# Mutating a nanobody against an archaeal PadR protein

The target was an archaeal protein containing a PadR transcription regulator N-terminal domain: MATPLKNQHEPNMIENANQVQSQIIRGLRYFIVLNILKTQPIHGYGIITIIRKNFGIYLGPSSVYPLLNDLENWKYLDSTWETQSYHPKRIYKLTSQGQNLLSYLECSFGPMLMGTGTTGTTPPTVKE

The starting binder was a 112-residue nanobody: EVQLVESGGGLVQAGGSLRLSCVASGITIKYHDMAWYRQPPGNERDWVATIAGKSTAYADSVKGRFTVSRDNAKNTLYLQMNSLEPEDTATYYCWDGMEDIWGQGTLVTVSS

Computed backbone of the complex, before any changes:
Amino acid sequence: MATPLKNQHEPNMIENANQVQSQIIRGLRYFIVLNILKTQPIHGYGIITIIRKNFGIYLGPSSVYPLLNDLENWKYLDSTWETQSYHPKRIYKLTSQGQNLLSYLECSFGPMLMGTGTTGTTPPTVKE
Amino acid sequence: EVQLVESGGGLVQAGGSLRLSCVASGITIKYHDMAWYRQPPGNERDWVATIAGKSTAYADSVKGRFTVSRDNAKNTLYLQMNSLEPEDTATYYCWDGMEDIWGQGTLVTVSS
């Protein structure tokens, strides 16, 4: 056993990395939903599907729908009913306020991801 | 196993009211997109009402007469049907849009 087996892959290394990634994604769930809606309006189940497809985690209806309700109550989203299909759906879209929030968050996160920048100075003034 | 079981159908006079229930098992319906459909005798299944989050939508033929709601503690979807008309006669089905499953249906007959 002269060859140090340190060059062997640890049995749980991939699982540990997946757990770290999952926790980060769950912590960023509002930001992720805003980004999804930046590209197109979509219904709530479509958002859940995109998260699973793009990030490999499942945020179910019990996680996503309260978040959509919060964002709509805060005026960052609007919703309308689409009734042209066999299964009518509630479609969410960003408001201009939601686009502004997303831009602010992008400016805040960019420097943090680079590891060298000054993170956002003063966030937008918010009453209440 | 996921199941939806409808109940509350029956014979009712025109102008009357019924409340249909759809009890779910194997899933928690609280945030599911859920709907009611109906199939009149000899016809295709038509959309009646949908609930998604806290919002609802209705087919034009039932607006103002029918109300969809749910009781999360009982894991049950409801359809309150008022001012029933003979053309409301149909088998009514509960649908879960996330699992894409249907109940077995409950028959509503509205006599003139």

The site combined a helical patch (target Y45, P61, S62, Y65, P66 and N69), strands carrying W81 and R90, and a loop presenting Y86, H87 and P88. Numbering is sequential along each chain and follows no antibody scheme. All structures and binding outcomes here were computed, not measured. Each step mutated the working design, the best nanobody up to that point.

## Step 1: Y31R

Y31R replaced a CDR1 tyrosine lying against target P61, S62, Y65 and P66. Predicted binding was worse than that of the starting design, and no reliable pose emerged. A flexible, charged arginine may have covered this patch less well than the ring.

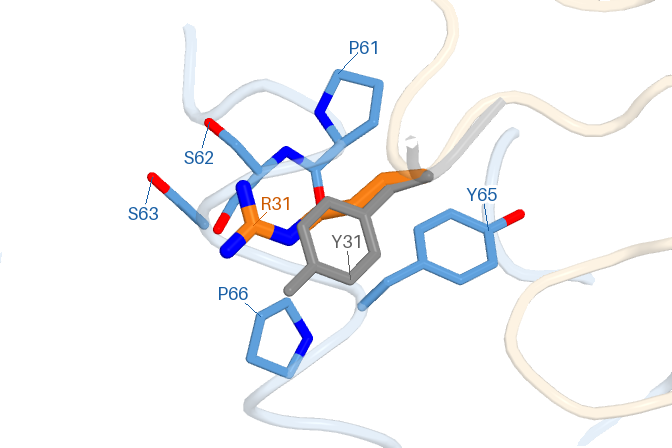
Y31R overlaid on the earlier pose, with the old side chain gray, the new one orange and target P61, S62, Y65 and P66 blue. Throughout, dashed lines are the polar contacts of just the one model drawn; the discussion ignores those that don't recur across predictions.

## Step 2: D33L

D33 in CDR1 was hydrogen-bonded to target Y65. With D33L, the nanobody was predicted to grip the target less well. It could not be placed with confidence, but leucine's inability to make that bond is a plausible cause.

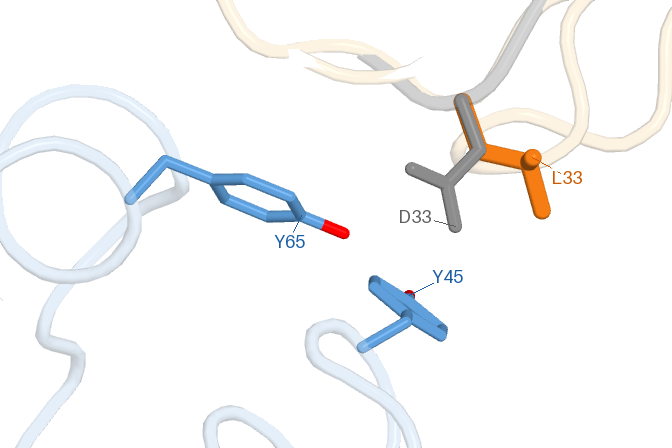
D33L overlaid on the earlier pose, with target Y45 and Y65.

## Step 3: W95F

W95F shrank the CDR3 ring resting on target H87. The prediction was a loss of binding. The pose was uncertain, though phenylalanine may have offered the histidine too little surface.

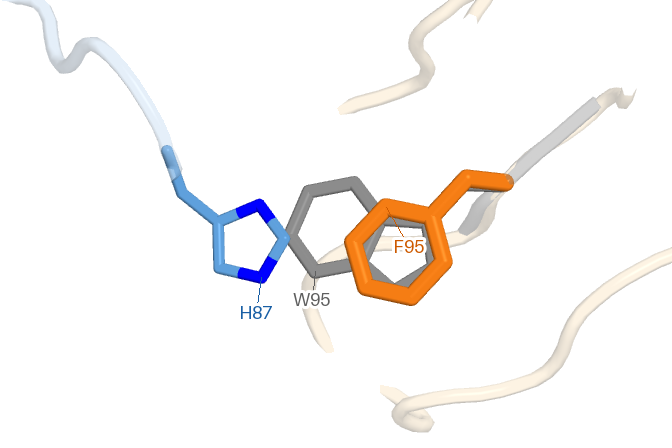
W95F overlaid on the earlier pose, beside target H87.

## Step 4: Y31D

Y31D put aspartate where tyrosine had covered target P61, S62, Y65 and P66. As modelled, it appeared to impair binding, leaving no dependable pose. Together with the arginine result, this suggested that the starting design relied on the ring's packing.

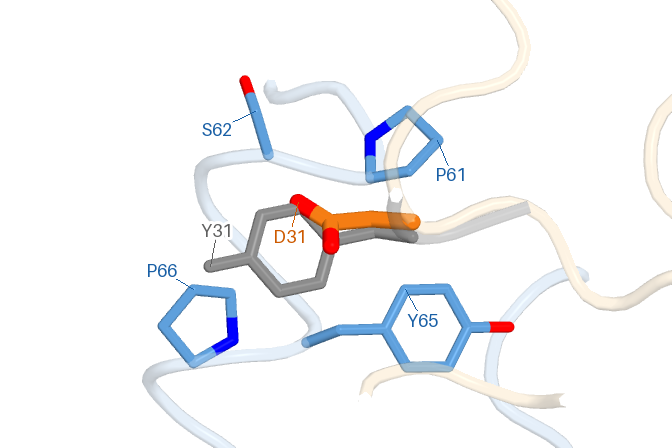
Y31D with target P61, S62, Y65 and P66.

## Step 5: D33I

D33I exchanged the hydrogen-bond partner of target Y65 for a branched hydrocarbon. Computed binding fell below that of the starting design, with no trustworthy pose. Two hydrophobic replacements had now fared alike, pointing to a need for the polar contact.

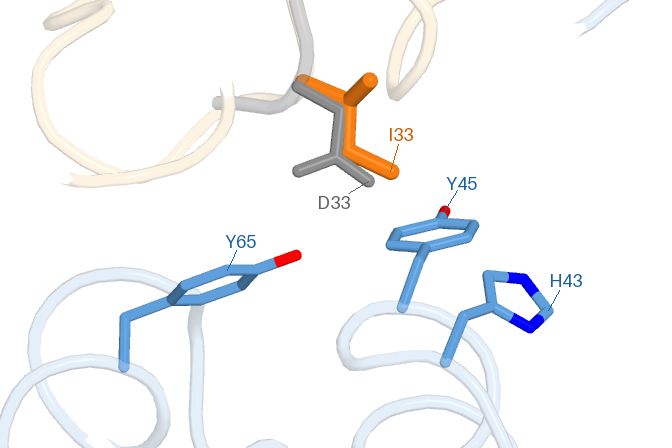
D33I overlaid on the earlier pose, with target H43, Y45 and Y65.

## Step 6: T50L

T50 in CDR2 sat against target W81. With T50L, the nanobody was predicted to hold the target better, and it became the working design. Leucine kept W81 and also reached target P88. The added nonpolar contact probably outweighed a lost hydrogen bond from the binder's A52 backbone to target R90.

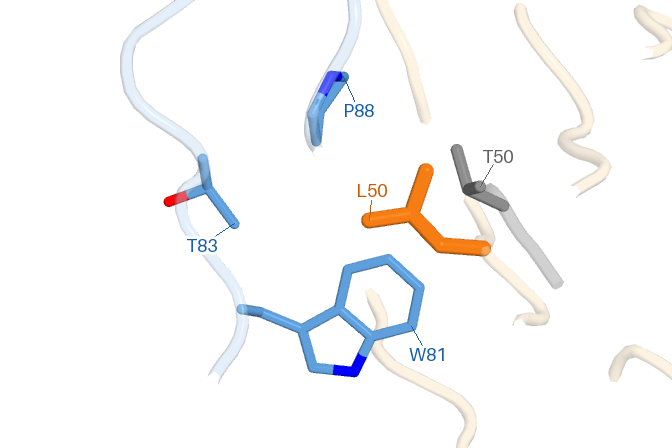
T50L with target W81, T83 and P88.

## Step 7: G53Y

G53Y added a ring at a CDR2 position that had no lasting target contact. The prediction was a large gain in binding, and the mutation was kept. Tyrosine lay against target Y65 and N69, likely extending CDR2's hold onto the helix, although binder S55 lost a hydrogen bond to target R90.

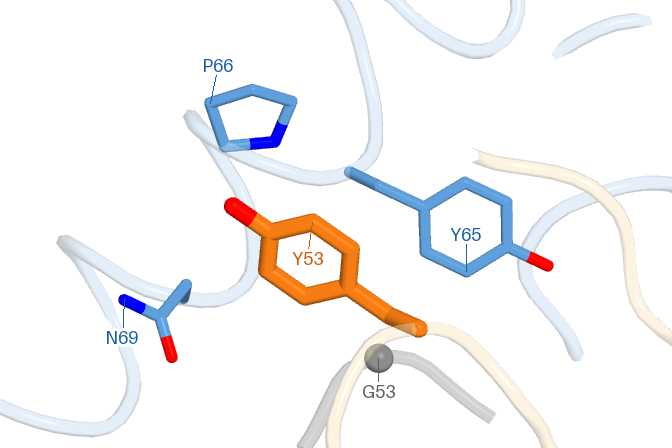
G53Y with target Y65, P66 and N69.

## Step 8: I51S

I51S changed a CDR2 residue that only grazed target W81. In the model it appeared to weaken binding and was dropped. Serine also just brushed W81, but binder D33 lost its hydrogen bond to target Y65. Binder T56 lost its backbone bond to W81, and binder S55 traded packing on that ring for a hydrogen bond. Isoleucine probably supported the loop's shape from within.

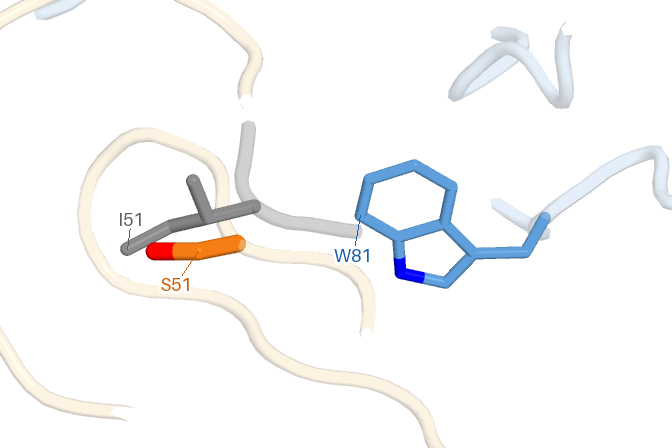
I51S beside target W81.

## Step 9: A52V

A52V enlarged a CDR2 side chain touching target W81 and R90. Predicted binding was better than that of the working design, so valine was carried forward. It kept both contacts and added target Y65, which binder Y31 no longer touched. The extra methyl groups plausibly filled space between helix and strands.

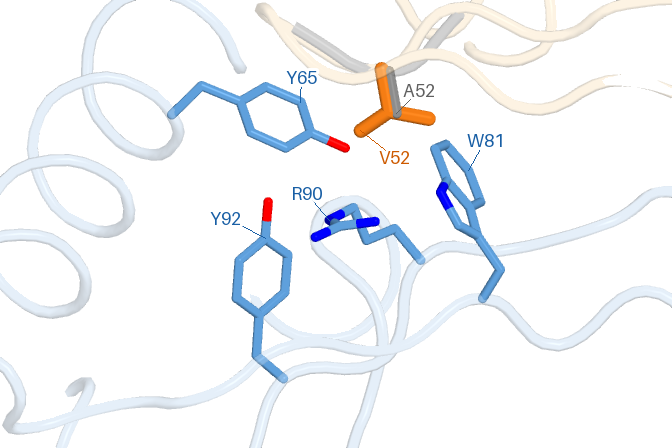
A52V with target Y65, W81, R90 and Y92.

## Step 10: M98F

M98 in CDR3 lay against target Y45, P61 and Y65. With M98F, the expected grip was about the same, and methionine stayed. The ring gained target I48 but gave up Y65, while binder T56 lost its backbone bond to target W81, so the changes may have cancelled.

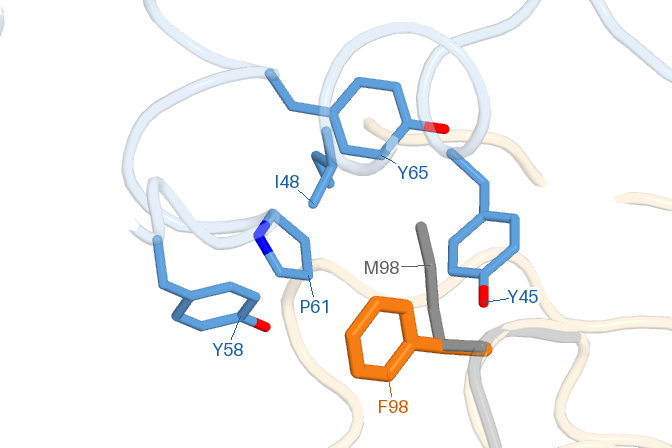
M98F with target Y45, I48, P61 and Y65.

## Step 11: Y53G

Y53G removed the ring that now met target Y65, P66 and N69. The prediction was a large loss of binding, and tyrosine was retained. Glycine made no persistent contact, and the return of binder Y31 to target Y65 apparently could not compensate.

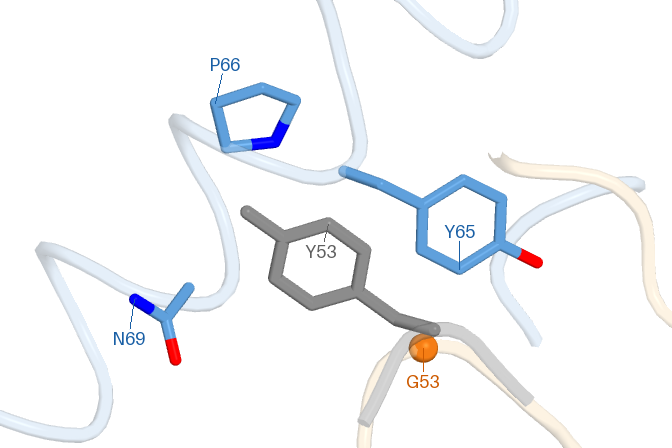
Y53G with target Y65, P66 and N69.

## Step 12: V52T

V52T swapped a methyl for a hydroxyl amid target Y65, W81 and R90. As modelled, it appeared to impair binding severely and was rejected. No convincing pose was found. Because the two residues are similar in shape, the cost of burying a polar group is the likely explanation.

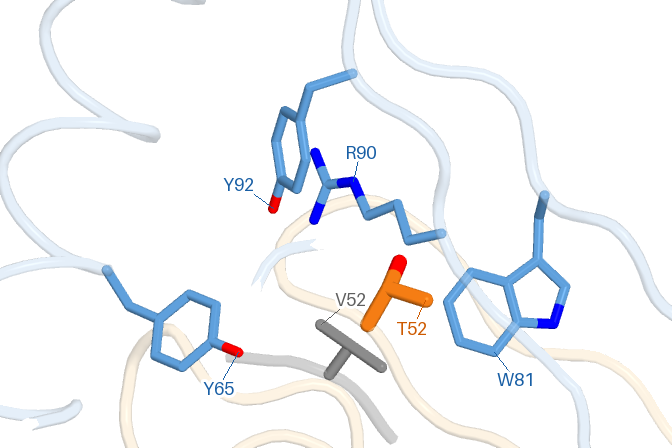
V52T with target Y65, W81, R90 and Y92.

## Step 13: L50Y

L50Y placed a ring where leucine touched target W81 and P88. Computed binding was on par with the working design, which kept leucine. Tyrosine added target H87 and a hydrogen bond to the P88 backbone, and binder R45 exchanged its bond to target Y86 for one involving backbone. Binder W102 lost target Y86 and H87, perhaps offsetting the additions.

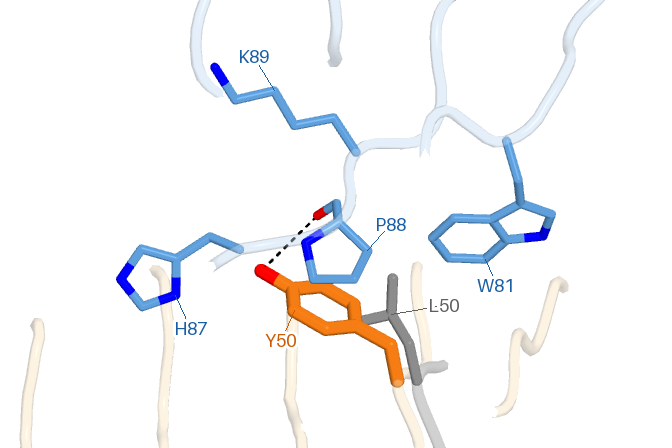
L50Y with target W81, H87, P88 and K89.

## Step 14: Y53F

Y53F took the hydroxyl off the ring lying against target Y65, P66 and N69. The nanobody was predicted to grip about as well, and tyrosine remained. Phenylalanine held Y65 and N69, suggesting that neither the hydroxyl nor the P66 contact mattered much.

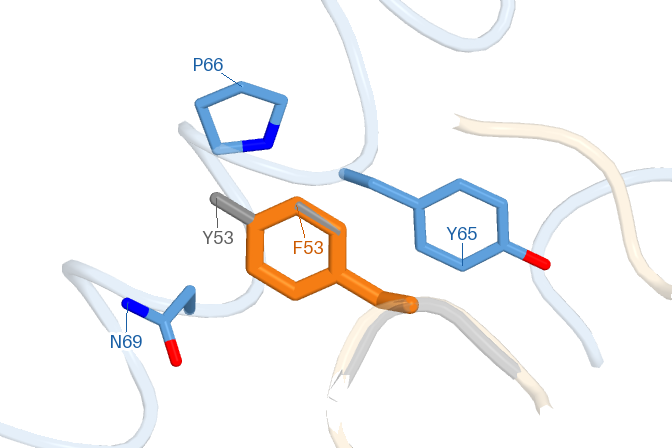
Y53F with target Y65, P66 and N69.

## Step 15: L50F

L50F replaced the leucine on target W81 and P88 with a nonpolar ring. The prediction was essentially no change in binding, so it was not adopted. Phenylalanine added target H87, binder S55 gained hydrogen bonds to target W81 and R90, and binder R45 gained a backbone bond to target Y86. Binder W102 again lost Y86 and H87, so the extra bulk seemed mainly to redistribute contacts.

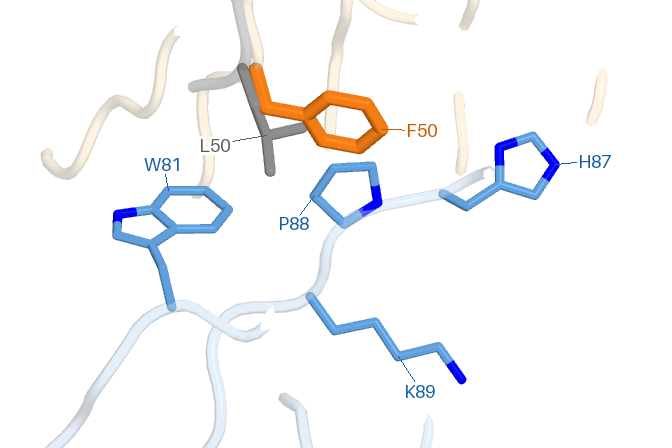
L50F with target W81, H87, P88 and K89.

## Step 16: Y31W

Y31W enlarged the ring over target P61, S62 and P66. In the model it appeared to leave binding much as it was, and tyrosine stayed. Tryptophan touched the same residues, apparently finding no further surface to use. Binder R45 gained a backbone hydrogen bond to target Y86, while binder W102 lost contact with that residue.

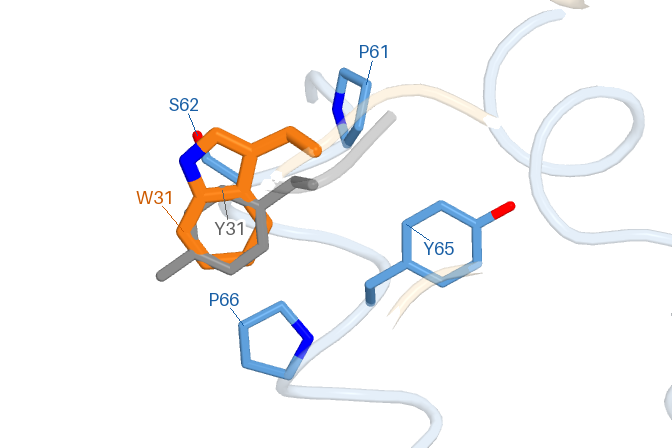
Y31W with target P61, S62, Y65 and P66.

## Step 17: Y53L

Y53L substituted an aliphatic side chain for the ring on target Y65, P66 and N69. Predicted binding was level with the working design, which stood unchanged. Leucine still reached Y65 and N69, while binder Y31 regained Y65 and binder V52 lost it. Nonpolar bulk at position 53 seemed sufficient without aromaticity.

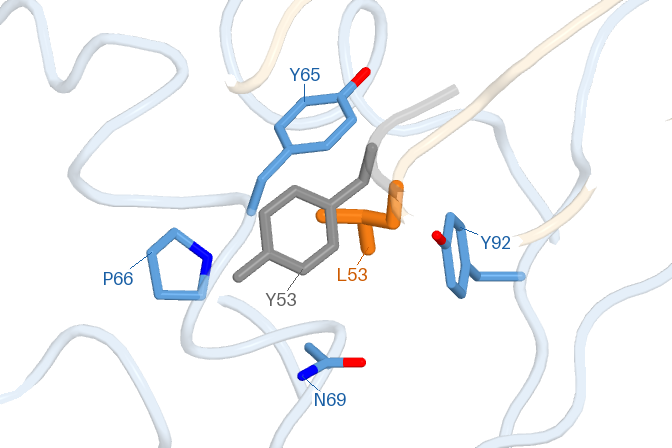
Y53L with target Y65, P66, N69 and Y92.

## Step 18: Y31D

Y31D was now made in the design carrying L50, V52 and Y53, where Y31 touched target P61, S62 and P66. The predicted grip was about the same, and the mutation was not kept. Aspartate retained P61 and S62 and hydrogen-bonded to S62, while binder T56 lost its backbone bond to target W81. The same mutation had hurt in step 4, so the remodelled CDR2 had probably reduced the dependence on Y31.

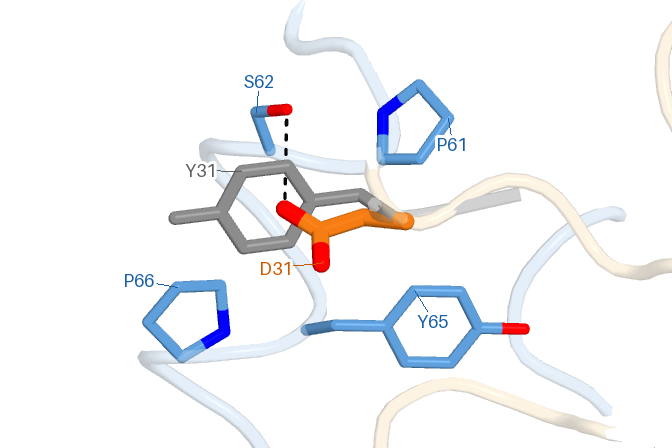
Y31D with target P61, S62, Y65 and P66.

## Step 19: W95S

W95S cut back the tryptophan resting on target H87. The prediction was a loss of binding, and tryptophan was retained. Serine made no stable target contact, and binder W102 also lost H87. As with W95F, a smaller residue seemed unable to support the target loop as well.

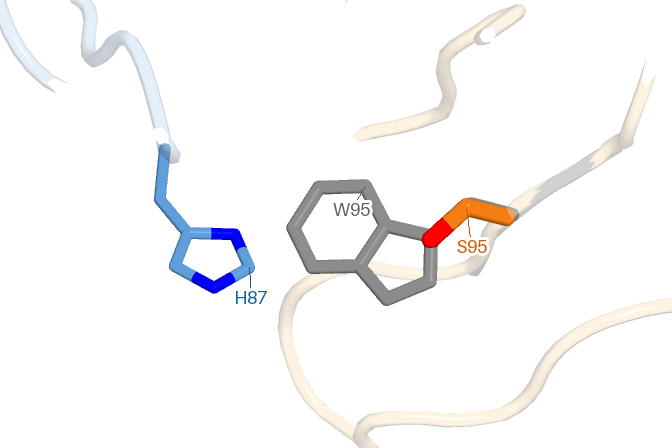
W95S beside target H87.

## The final design

The best design carried T50L, A52V and G53Y: EVQLVESGGGLVQAGGSLRLSCVASGITIKYHDMAWYRQPPGNERDWVALIVYKSTAYADSVKGRFTVSRDNAKNTLYLQMNSLEPEDTATYYCWDGMEDIWGQGTLVTVSS

It was predicted to bind far better than the starting nanobody, with a confidently modelled interface.

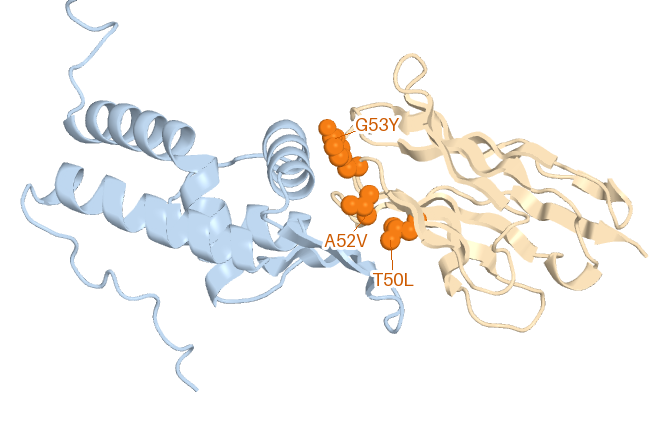
The final complex, with the target pale blue, the binder pale orange and the side chains of L50, V52 and Y53 as orange spheres.

## What this target wants from a binder

The predictions favor a nonpolar CDR2 surface spanning target W81 and Y65. Binder position 53 gave the largest gain and needs bulk against target Y65 and N69, with tyrosine, phenylalanine and leucine serving about equally. Position 52 favors valine among target Y65, W81 and R90. At position 50, leucine is enough to bridge target W81 and P88, and rings brought no further benefit.

Around that core, the predictions favor keeping binder D33 for its hydrogen bond to target Y65, binder W95 against target H87, and binder I51 as a probable support for CDR2. Position 98 accepted methionine or phenylalanine. Position 31 tolerated tryptophan or aspartate in the improved design, although charged residues there hurt the starting one.

The binder changes to avoid, on these predictions, are glycine at 53 and threonine at 52 above all, followed by serine at 51, aliphatic residues at 33 and smaller side chains at 95.